Client: The target is an Xcc1710-like domain-containing protein from Legionellales.

Target sequence: MQLSLDTGNGNYRIRAYEPGNITINNDHYQSSMIVTPKQLVSDWPPQTIAELLTAHLQDLLIDKPEVILLGTGSQCVFPEQDVLAPIRTQQIGLEIMDTAAACRTFNVLMAEGRQVVAGLIIR

Starting minibinder: RRIPRFFGMTEDEARAALAELLREQGLDPDEYSLKPMRELDEDAWTVLVKRDGEDEWEPLPVD

Predicted starting complex, target first:
Amino acid sequence: MQLSLDTGNGNYRIRAYEPGNITINNDHYQSSMIVTPKQLVSDWPPQTIAELLTAHLQDLLIDKPEVILLGTGSQCVFPEQDVLAPIRTQQIGLEIMDTAAACRTFNVLMAEGRQVVAGLIIR
Amino acid sequence: RRIPRFFGMTEDEARAALAELLREQGLDPDEYSLKPMRELDEDAWTVLVKRDGEDEWEPLPVD
């Protein structure tokens, strides 16, 4: 995983998404990623929802989120409860949806100034 | 840097607009694959290019 920090005043905005391709601001990515308003972590290991493990959920506990969005790829798929345990034991909202919906929801929450973290499975 | 965005167009119109931008930069659009991506929050397209023989898509910078 590679961490990118926004050193300016702007937030990350997810401009476009299709399975396998994400554009954030003026940059393009082809791997799953974690996005917050101020941080971007590329090359998040699970490329499909079937690859999602408990340890990957722990990666979403950055920036002290008040809400976590999990984008599950091209379709909404609910992971098993034991995979979600690292988040469910926190007092943090967890919303599960397909990745296109997660991208749109991230942009809304980011624009509202919320402490949101999105884990985006790209396929 | 900036990337091209194409507002109020169909997918085919956005693809054609990027092809013209490639020509303006002295590049041959026939050597590229073009992938329009509809923007999530606006009536606009970001278009990715991939040079034949390469594996990665990227936006075409206009700076």

Consultant: All structures and binding outcomes here are computed estimates, and none has been measured.

Client: The first round is M37D+L40H+E56R. Binder Met37 lies against the target's Ala16, Tyr17, Glu18 and Asn21. Binder Leu40 contacts target Ile14, Arg15, Ala16, Cys103 and Arg104, while binder Glu56 grazes target Gln30.

Consultant: Predicted affinity falls sharply, and no reliable complex emerges. Two hydrophobic contact residues turn polar, and Asp37 would put negative charge near target Glu18, so either could be responsible.

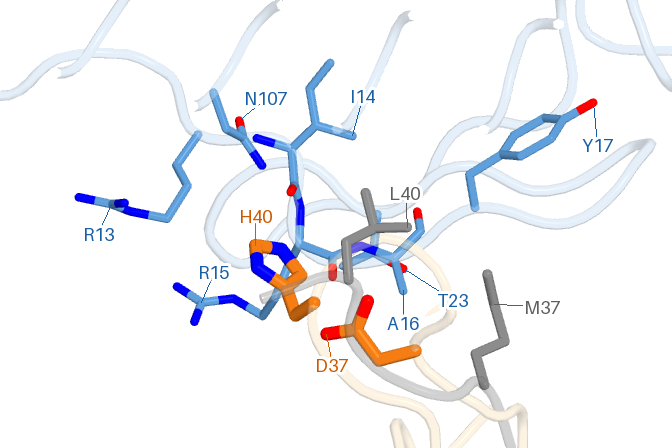
L40H and M37D are overlaid on the parent's pose near target Ile14, Arg15 and Tyr17, with old side chains gray, new ones orange and target residues blue. Dashes in these pictures mark polar contacts in a single prediction; a bond that most other predictions lack is treated as absent in the text.

Client: What about R5K+L40F+L48D? Besides Leu40, this changes binder Arg5, beside the like-charged target Arg15, and binder Leu48, against target His28.

Consultant: It is far less likely to bind, by the model, and its placement is uncertain. Lys5 keeps the positive charge, Phe40 adds bulk and Asp48 removes a nonpolar contact surface, but their effects cannot be separated.

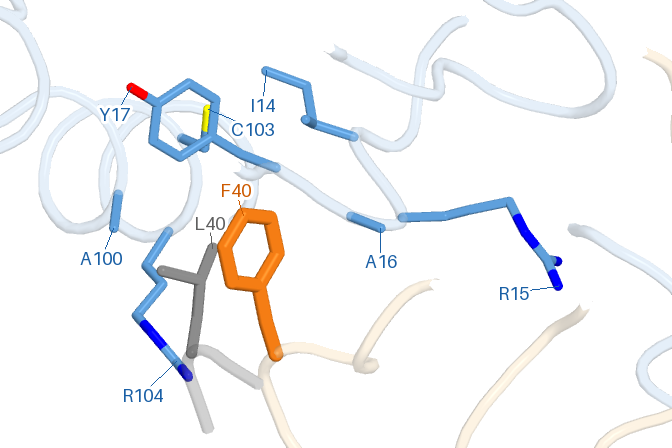
L40F is shown with target Ile14, Arg15, Cys103 and Arg104.

Client: Next is E39A+D41P+L48I. Binder Glu39 rests on target Arg15, Asp41 hydrogen-bonds to target Asn107, and Leu48 meets target His28.

Consultant: Predicted binding is much weaker, with no dependable pose. Removing two acids near target arginines is a plausible cause, and proline may also distort the binder's loop.

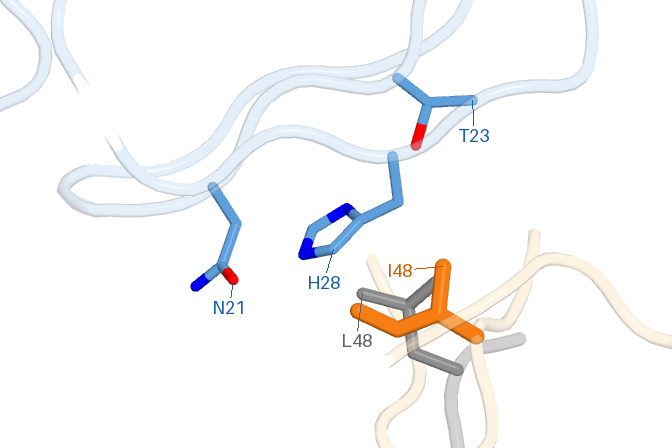
L48I is shown with target Asn21, Thr23 and His28.

Client: And L40M+L48M+D55E? Both leucines have the contacts described, and binder Asp55 only brushes target Gln30.

Consultant: This is expected to reduce affinity. Met40 keeps the backbone hydrogen bond to target Arg15 and reaches Tyr17, but loses Ile14. Met48 still meets target His28, Glu55 has no steady partner, and binder Arg1 loses its bond to target Asn26. Flexible methionines may fit less snugly than leucines.

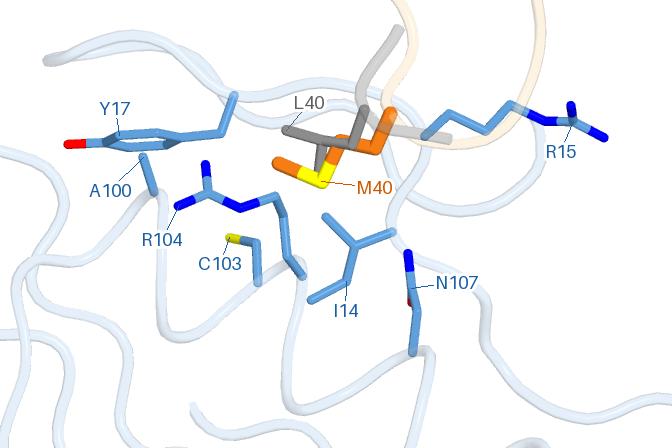
L40M is shown with target Ile14, Arg15, Tyr17 and Cys103.

Client: How does R5W+F7Y+E39D fare? Binder Arg5 and Glu39 both touch target Arg15, while Phe7 has no lasting contact.

Consultant: Predicted affinity rises, and this becomes the parent sequence. Trp5 lies against target Arg15 and Thr23, and Tyr7 hydrogen-bonds to that arginine. Asp39 forms salt bridges with target Arg13 and Arg15, and binder Glu42 now pairs with Arg15 too. Replacing a repelling charge with an aromatic face and adding a hydroxyl probably suit this positive patch, though no single change can take the credit.

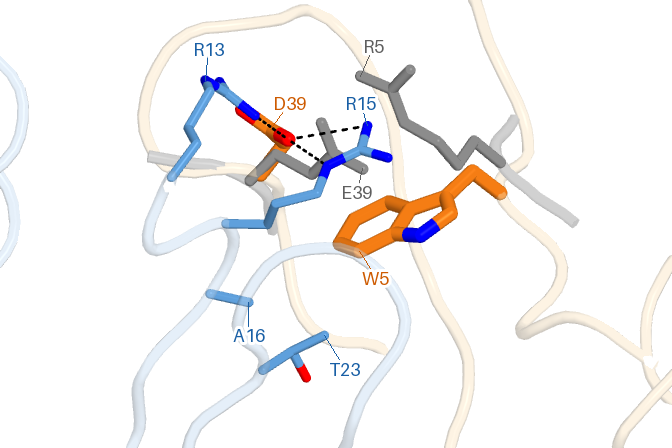
R5W and E39D are shown with target Arg13, Arg15 and Thr23.

Client: On that parent, consider M37L+D41W+L48T. Binder Met37 covers target Ala16, Tyr17, Glu18 and Asn21, Asp41 now pairs with target Arg13, and Leu48 touches target Asn21 and His28.

Consultant: The combination is predicted to be very harmful, leaving no trustworthy pose. Tryptophan cannot replace the salt bridge, and the shorter Leu37 and Thr48 may cover the target's strands less well.

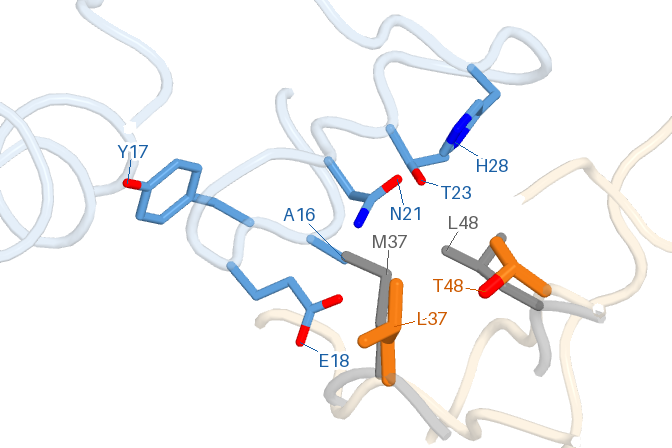
M37L and L48T are overlaid on the parent's pose near target Tyr17, Asn21 and His28.

Client: What of R1G+I3Y+D39W? Binder Arg1 skims target Asn26. Ile3 bonds to that asparagine through its backbone and touches target Asp27, while Asp39 bridges target Arg13 and Arg15.

Consultant: Predicted affinity drops steeply, and the binder finds no convincing position. Losing the acid at 39 may matter, as may crowding from two large rings.

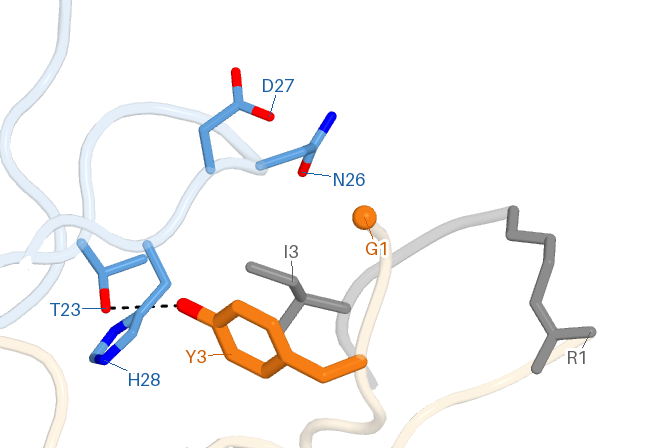
I3Y and R1G are shown with target Asn26, Asp27 and His28.

Client: Then I3R+W5R+L40F. Binder Ile3 sits by target Asn26 and Asp27, Trp5 by target Arg15 and Thr23, and Leu40 by target Ile14, Arg15, Cys103 and Arg104.

Consultant: Binding is predicted to be much weaker. Arg3 hardly reaches target Asn26, and Arg5 again puts positive charge beside target Arg15. Binder Tyr7 loses its hydrogen bond, and Asp39 its bridge to target Arg13. Phe40 adds contacts with target Ala16 and Tyr17, but the disrupted arginine patch seems to outweigh any benefit.

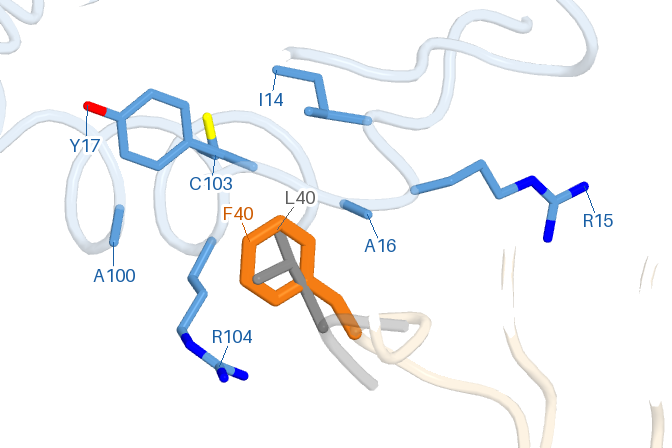
L40F is shown with target Arg15, Ala16, Tyr17 and Cys103.

Client: Suppose I3V+D39N+L40F, changing the same Ile3 and Leu40 plus the binder aspartate that bridges target Arg13 and Arg15.

Consultant: This is expected to reduce affinity greatly. Val3 adds target Thr23 and His28 to its neighbors, and Phe40 again spreads onto target Ala16 and Tyr17, but neutral Asn39 makes no salt bridges. Charge may matter more here than extra contact, although the phenylalanine could itself fit poorly.

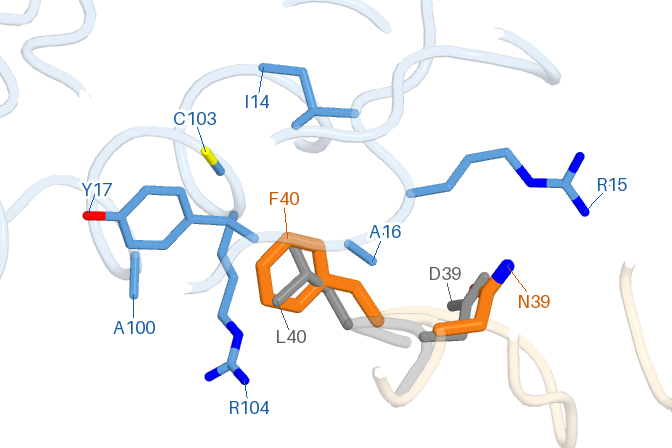
L40F and D39N are shown with target Ile14, Arg15 and Tyr17.

Client: How about I3A+D39G+E42K? Binder Ile3 contacts target Asn26 and Asp27, and both acids pair with target Arg15, Asp39 also with Arg13.

Consultant: By the model, it is much less likely to bind, and no pose is credible. Deleting one negative charge and reversing another probably undoes the attraction to those arginines.

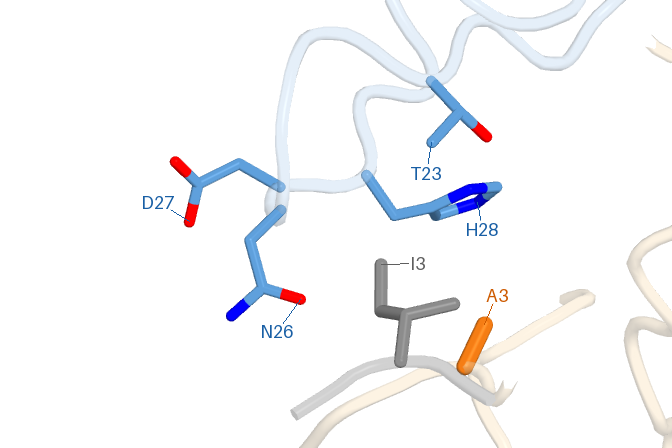
I3A is overlaid on the parent's pose near target Asn26 and Asp27.

Client: Take I3V+E42R+E56Q. Binder Ile3 and Glu42 have those same partners, and Glu56 lightly touches target Gln30.

Consultant: Predicted affinity falls. Val3 keeps target Asn26 but loses Asp27, and Gln56 gains a hydrogen bond to target Gln30. Arg42 sits close to target Arg13 and Arg15, so repulsion in place of a salt bridge is the likeliest cost.

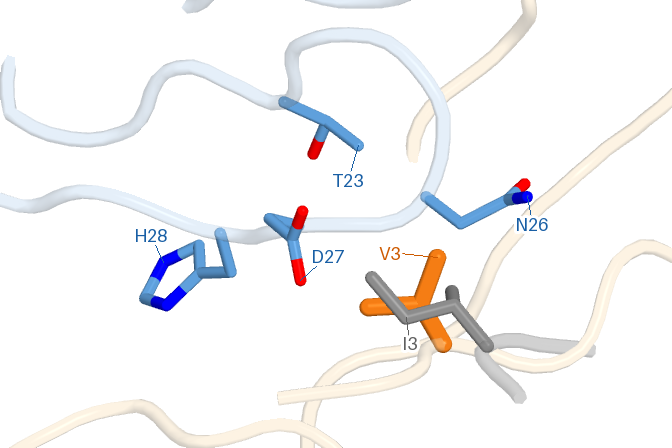
I3V is shown with target Thr23, Asn26 and Asp27.

Client: What happens with R2L+D41K+E42I? Binder Arg2 grazes target Asn26, while Asp41 and Glu42 pair with target Arg13 and Arg15, respectively.

Consultant: Predicted binding weakens drastically, with no settled arrangement. Both acids are gone, and Lys41 would presumably repel target Arg13.

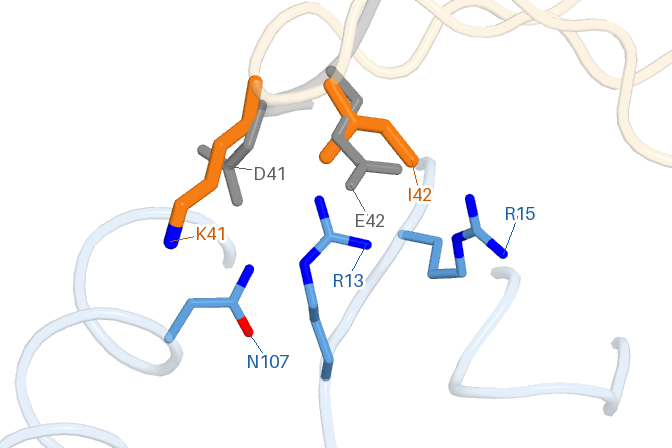
E42I and D41K are overlaid on the parent's pose near target Arg13, Arg15 and Asn107.

Client: Now D39E+D41E+L48I. Binder Asp39 bridges target Arg13 and Arg15, Asp41 pairs with Arg13, and Leu48 touches target Asn21 and His28.

Consultant: This is expected to enhance affinity, and it becomes the parent sequence. Glu39 keeps its bridges and also lies along target Arg15. Glu41 holds target Arg13 and adds a hydrogen bond to Asn107, while Ile48 keeps leucine's partners. The longer acids may reach better while preserving charge. Ile48 also appeared in the third round, which suggests the lost acids or the proline caused that decline.

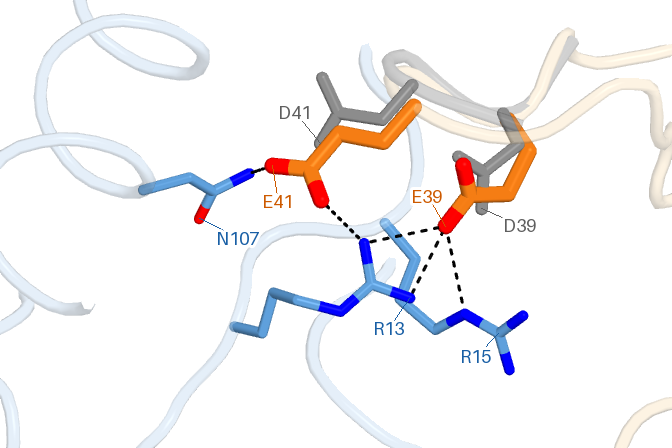
D39E and D41E are shown with target Arg13, Arg15 and Asn107.

Client: From there, what about R38K+E41Y+E42V? Binder Arg38 brushes target Arg15 and Ala16, Glu41 engages target Arg13 and Asn107, and Glu42 pairs with target Arg15.

Consultant: It is predicted to be strongly harmful, and the complex is poorly defined. Neither tyrosine nor valine can form a salt bridge, which probably matters more than the conservative change at 38.

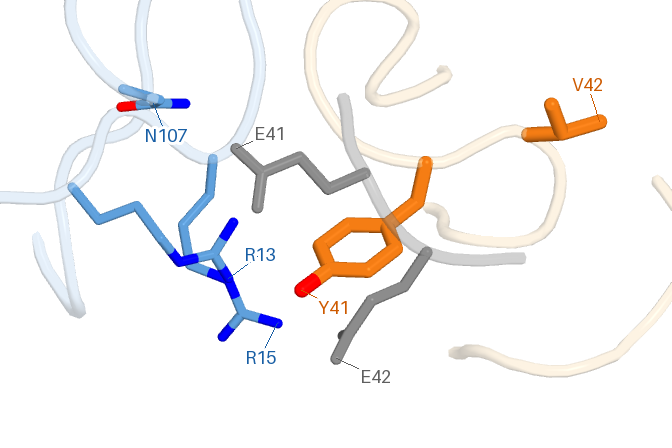
E41Y and E42V are overlaid on the parent's pose near target Arg13, Arg15 and Asn107.

Client: And R1Y+M37T+E42D? Binder Arg1 now has no stable contact, Met37 still spans target Ala16, Tyr17, Glu18 and Asn21, and Glu42 pairs with target Arg15.

Consultant: Predicted affinity plunges, with no reliable placement. Threonine may be too short to cover that surface, and aspartate too short to reach the arginine.

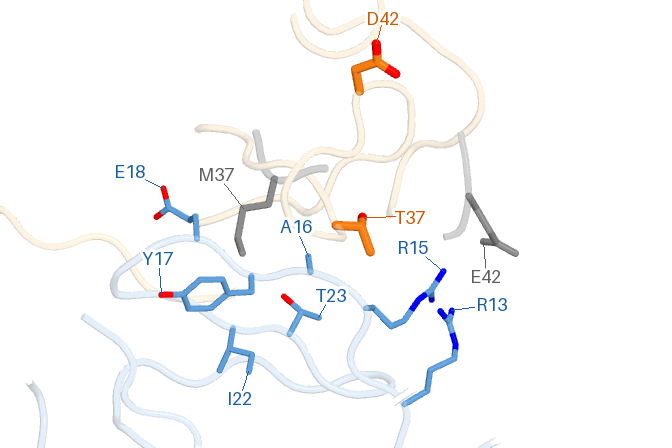
M37T and E42D are overlaid on the parent's pose near target Arg15, Tyr17 and Glu18.

Client: Consider E41D+E42D+P59D. The binder's glutamates engage target Arg13, Arg15 and Asn107, and Pro59 rests against target His28.

Consultant: Modelled binding is far weaker. Asp41 keeps both its partners, but Asp42 loses target Arg15. Asp59 still touches target His28, but sits near the like-charged Asp27. The lost bridge and new repulsion are likely causes, so extra negative charge apparently needs the right location.

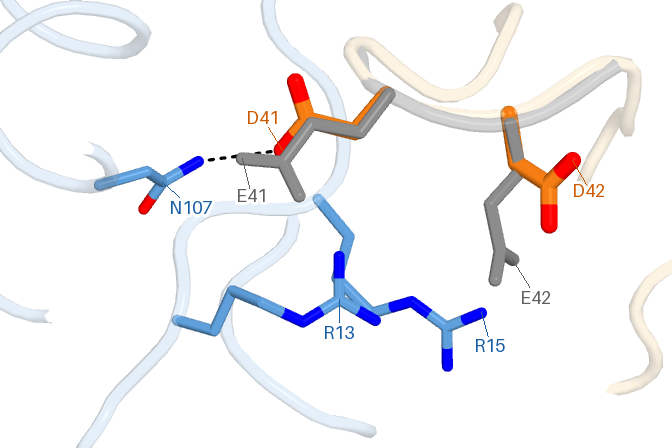
E41D and E42D are shown with target Arg13, Arg15 and Asn107.

Client: What about L40Y+E41D+P59T? Binder Leu40 nestles among target Ile14, Arg15, Cys103 and Arg104, Glu41 engages target Arg13 and Asn107, and Pro59 meets target His28.

Consultant: This is far less likely to bind, by the model, and its pose is unresolved. Asp41 has kept its contacts before, so suspicion falls on the bulky Tyr40 or the loss of proline's rigidity.

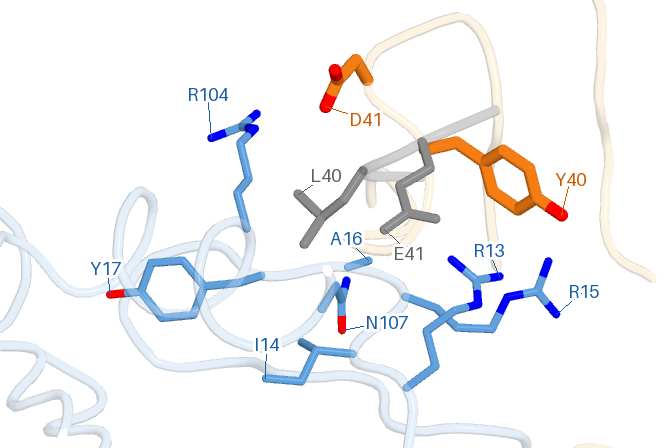
L40Y and E41D are overlaid on the parent's pose near target Arg13, Ile14, Arg15 and Asn107.

Client: Which design comes out best overall?

Consultant: The parent sequence from round thirteen, which differs from the start by R5W+F7Y+D41E+L48I. Its predicted binding is much stronger than the starting design's, and its interface is modelled with confidence.

Final sequence: RRIPWFYGMTEDEARAALAELLREQGLDPDEYSLKPMRELEEDAWTVIVKRDGEDEWEPLPVD

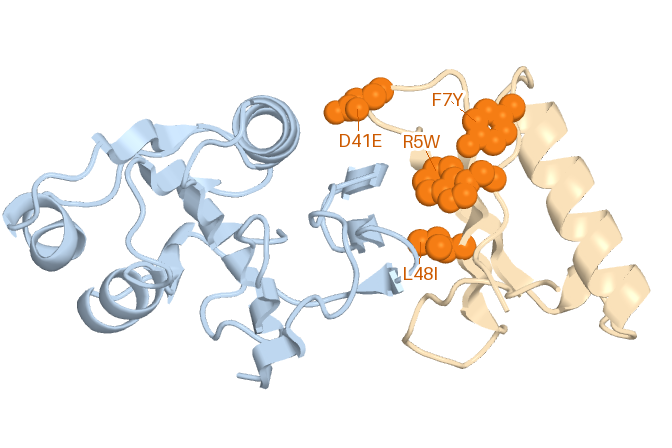
The whole final complex is shown with the target pale blue, the binder pale orange and side chains that differ from the start as orange spheres.

Client: So what does this target want from a binder?

Consultant: The predictions favor acids at binder positions 39, 41 and 42, preferably glutamates, facing target Arg13, Arg15 and Asn107. Trp5 and Tyr7 complete the setting around target Arg15.

They also favor nonpolar residues of the right size: Leu40 between the target's strand and helix, with a backbone bond to Arg15, Met37 across target Ala16 to Glu18, and Ile48 by target Asn21 and His28. Binder Ile3 and Pro59 meet the target's Asn26 to His28 stretch. Binder Lys35 pairs with target Glu18 and Trp57 bonds to target Gln30, though neither was varied.

The predictions argue against positive charge near the target's arginines, removing the loop's acids, shortening Glu42, an acid near target Asp27, and replacing Met37 or Leu40. Every round combined several changes, so each preference for a single position remains an inference.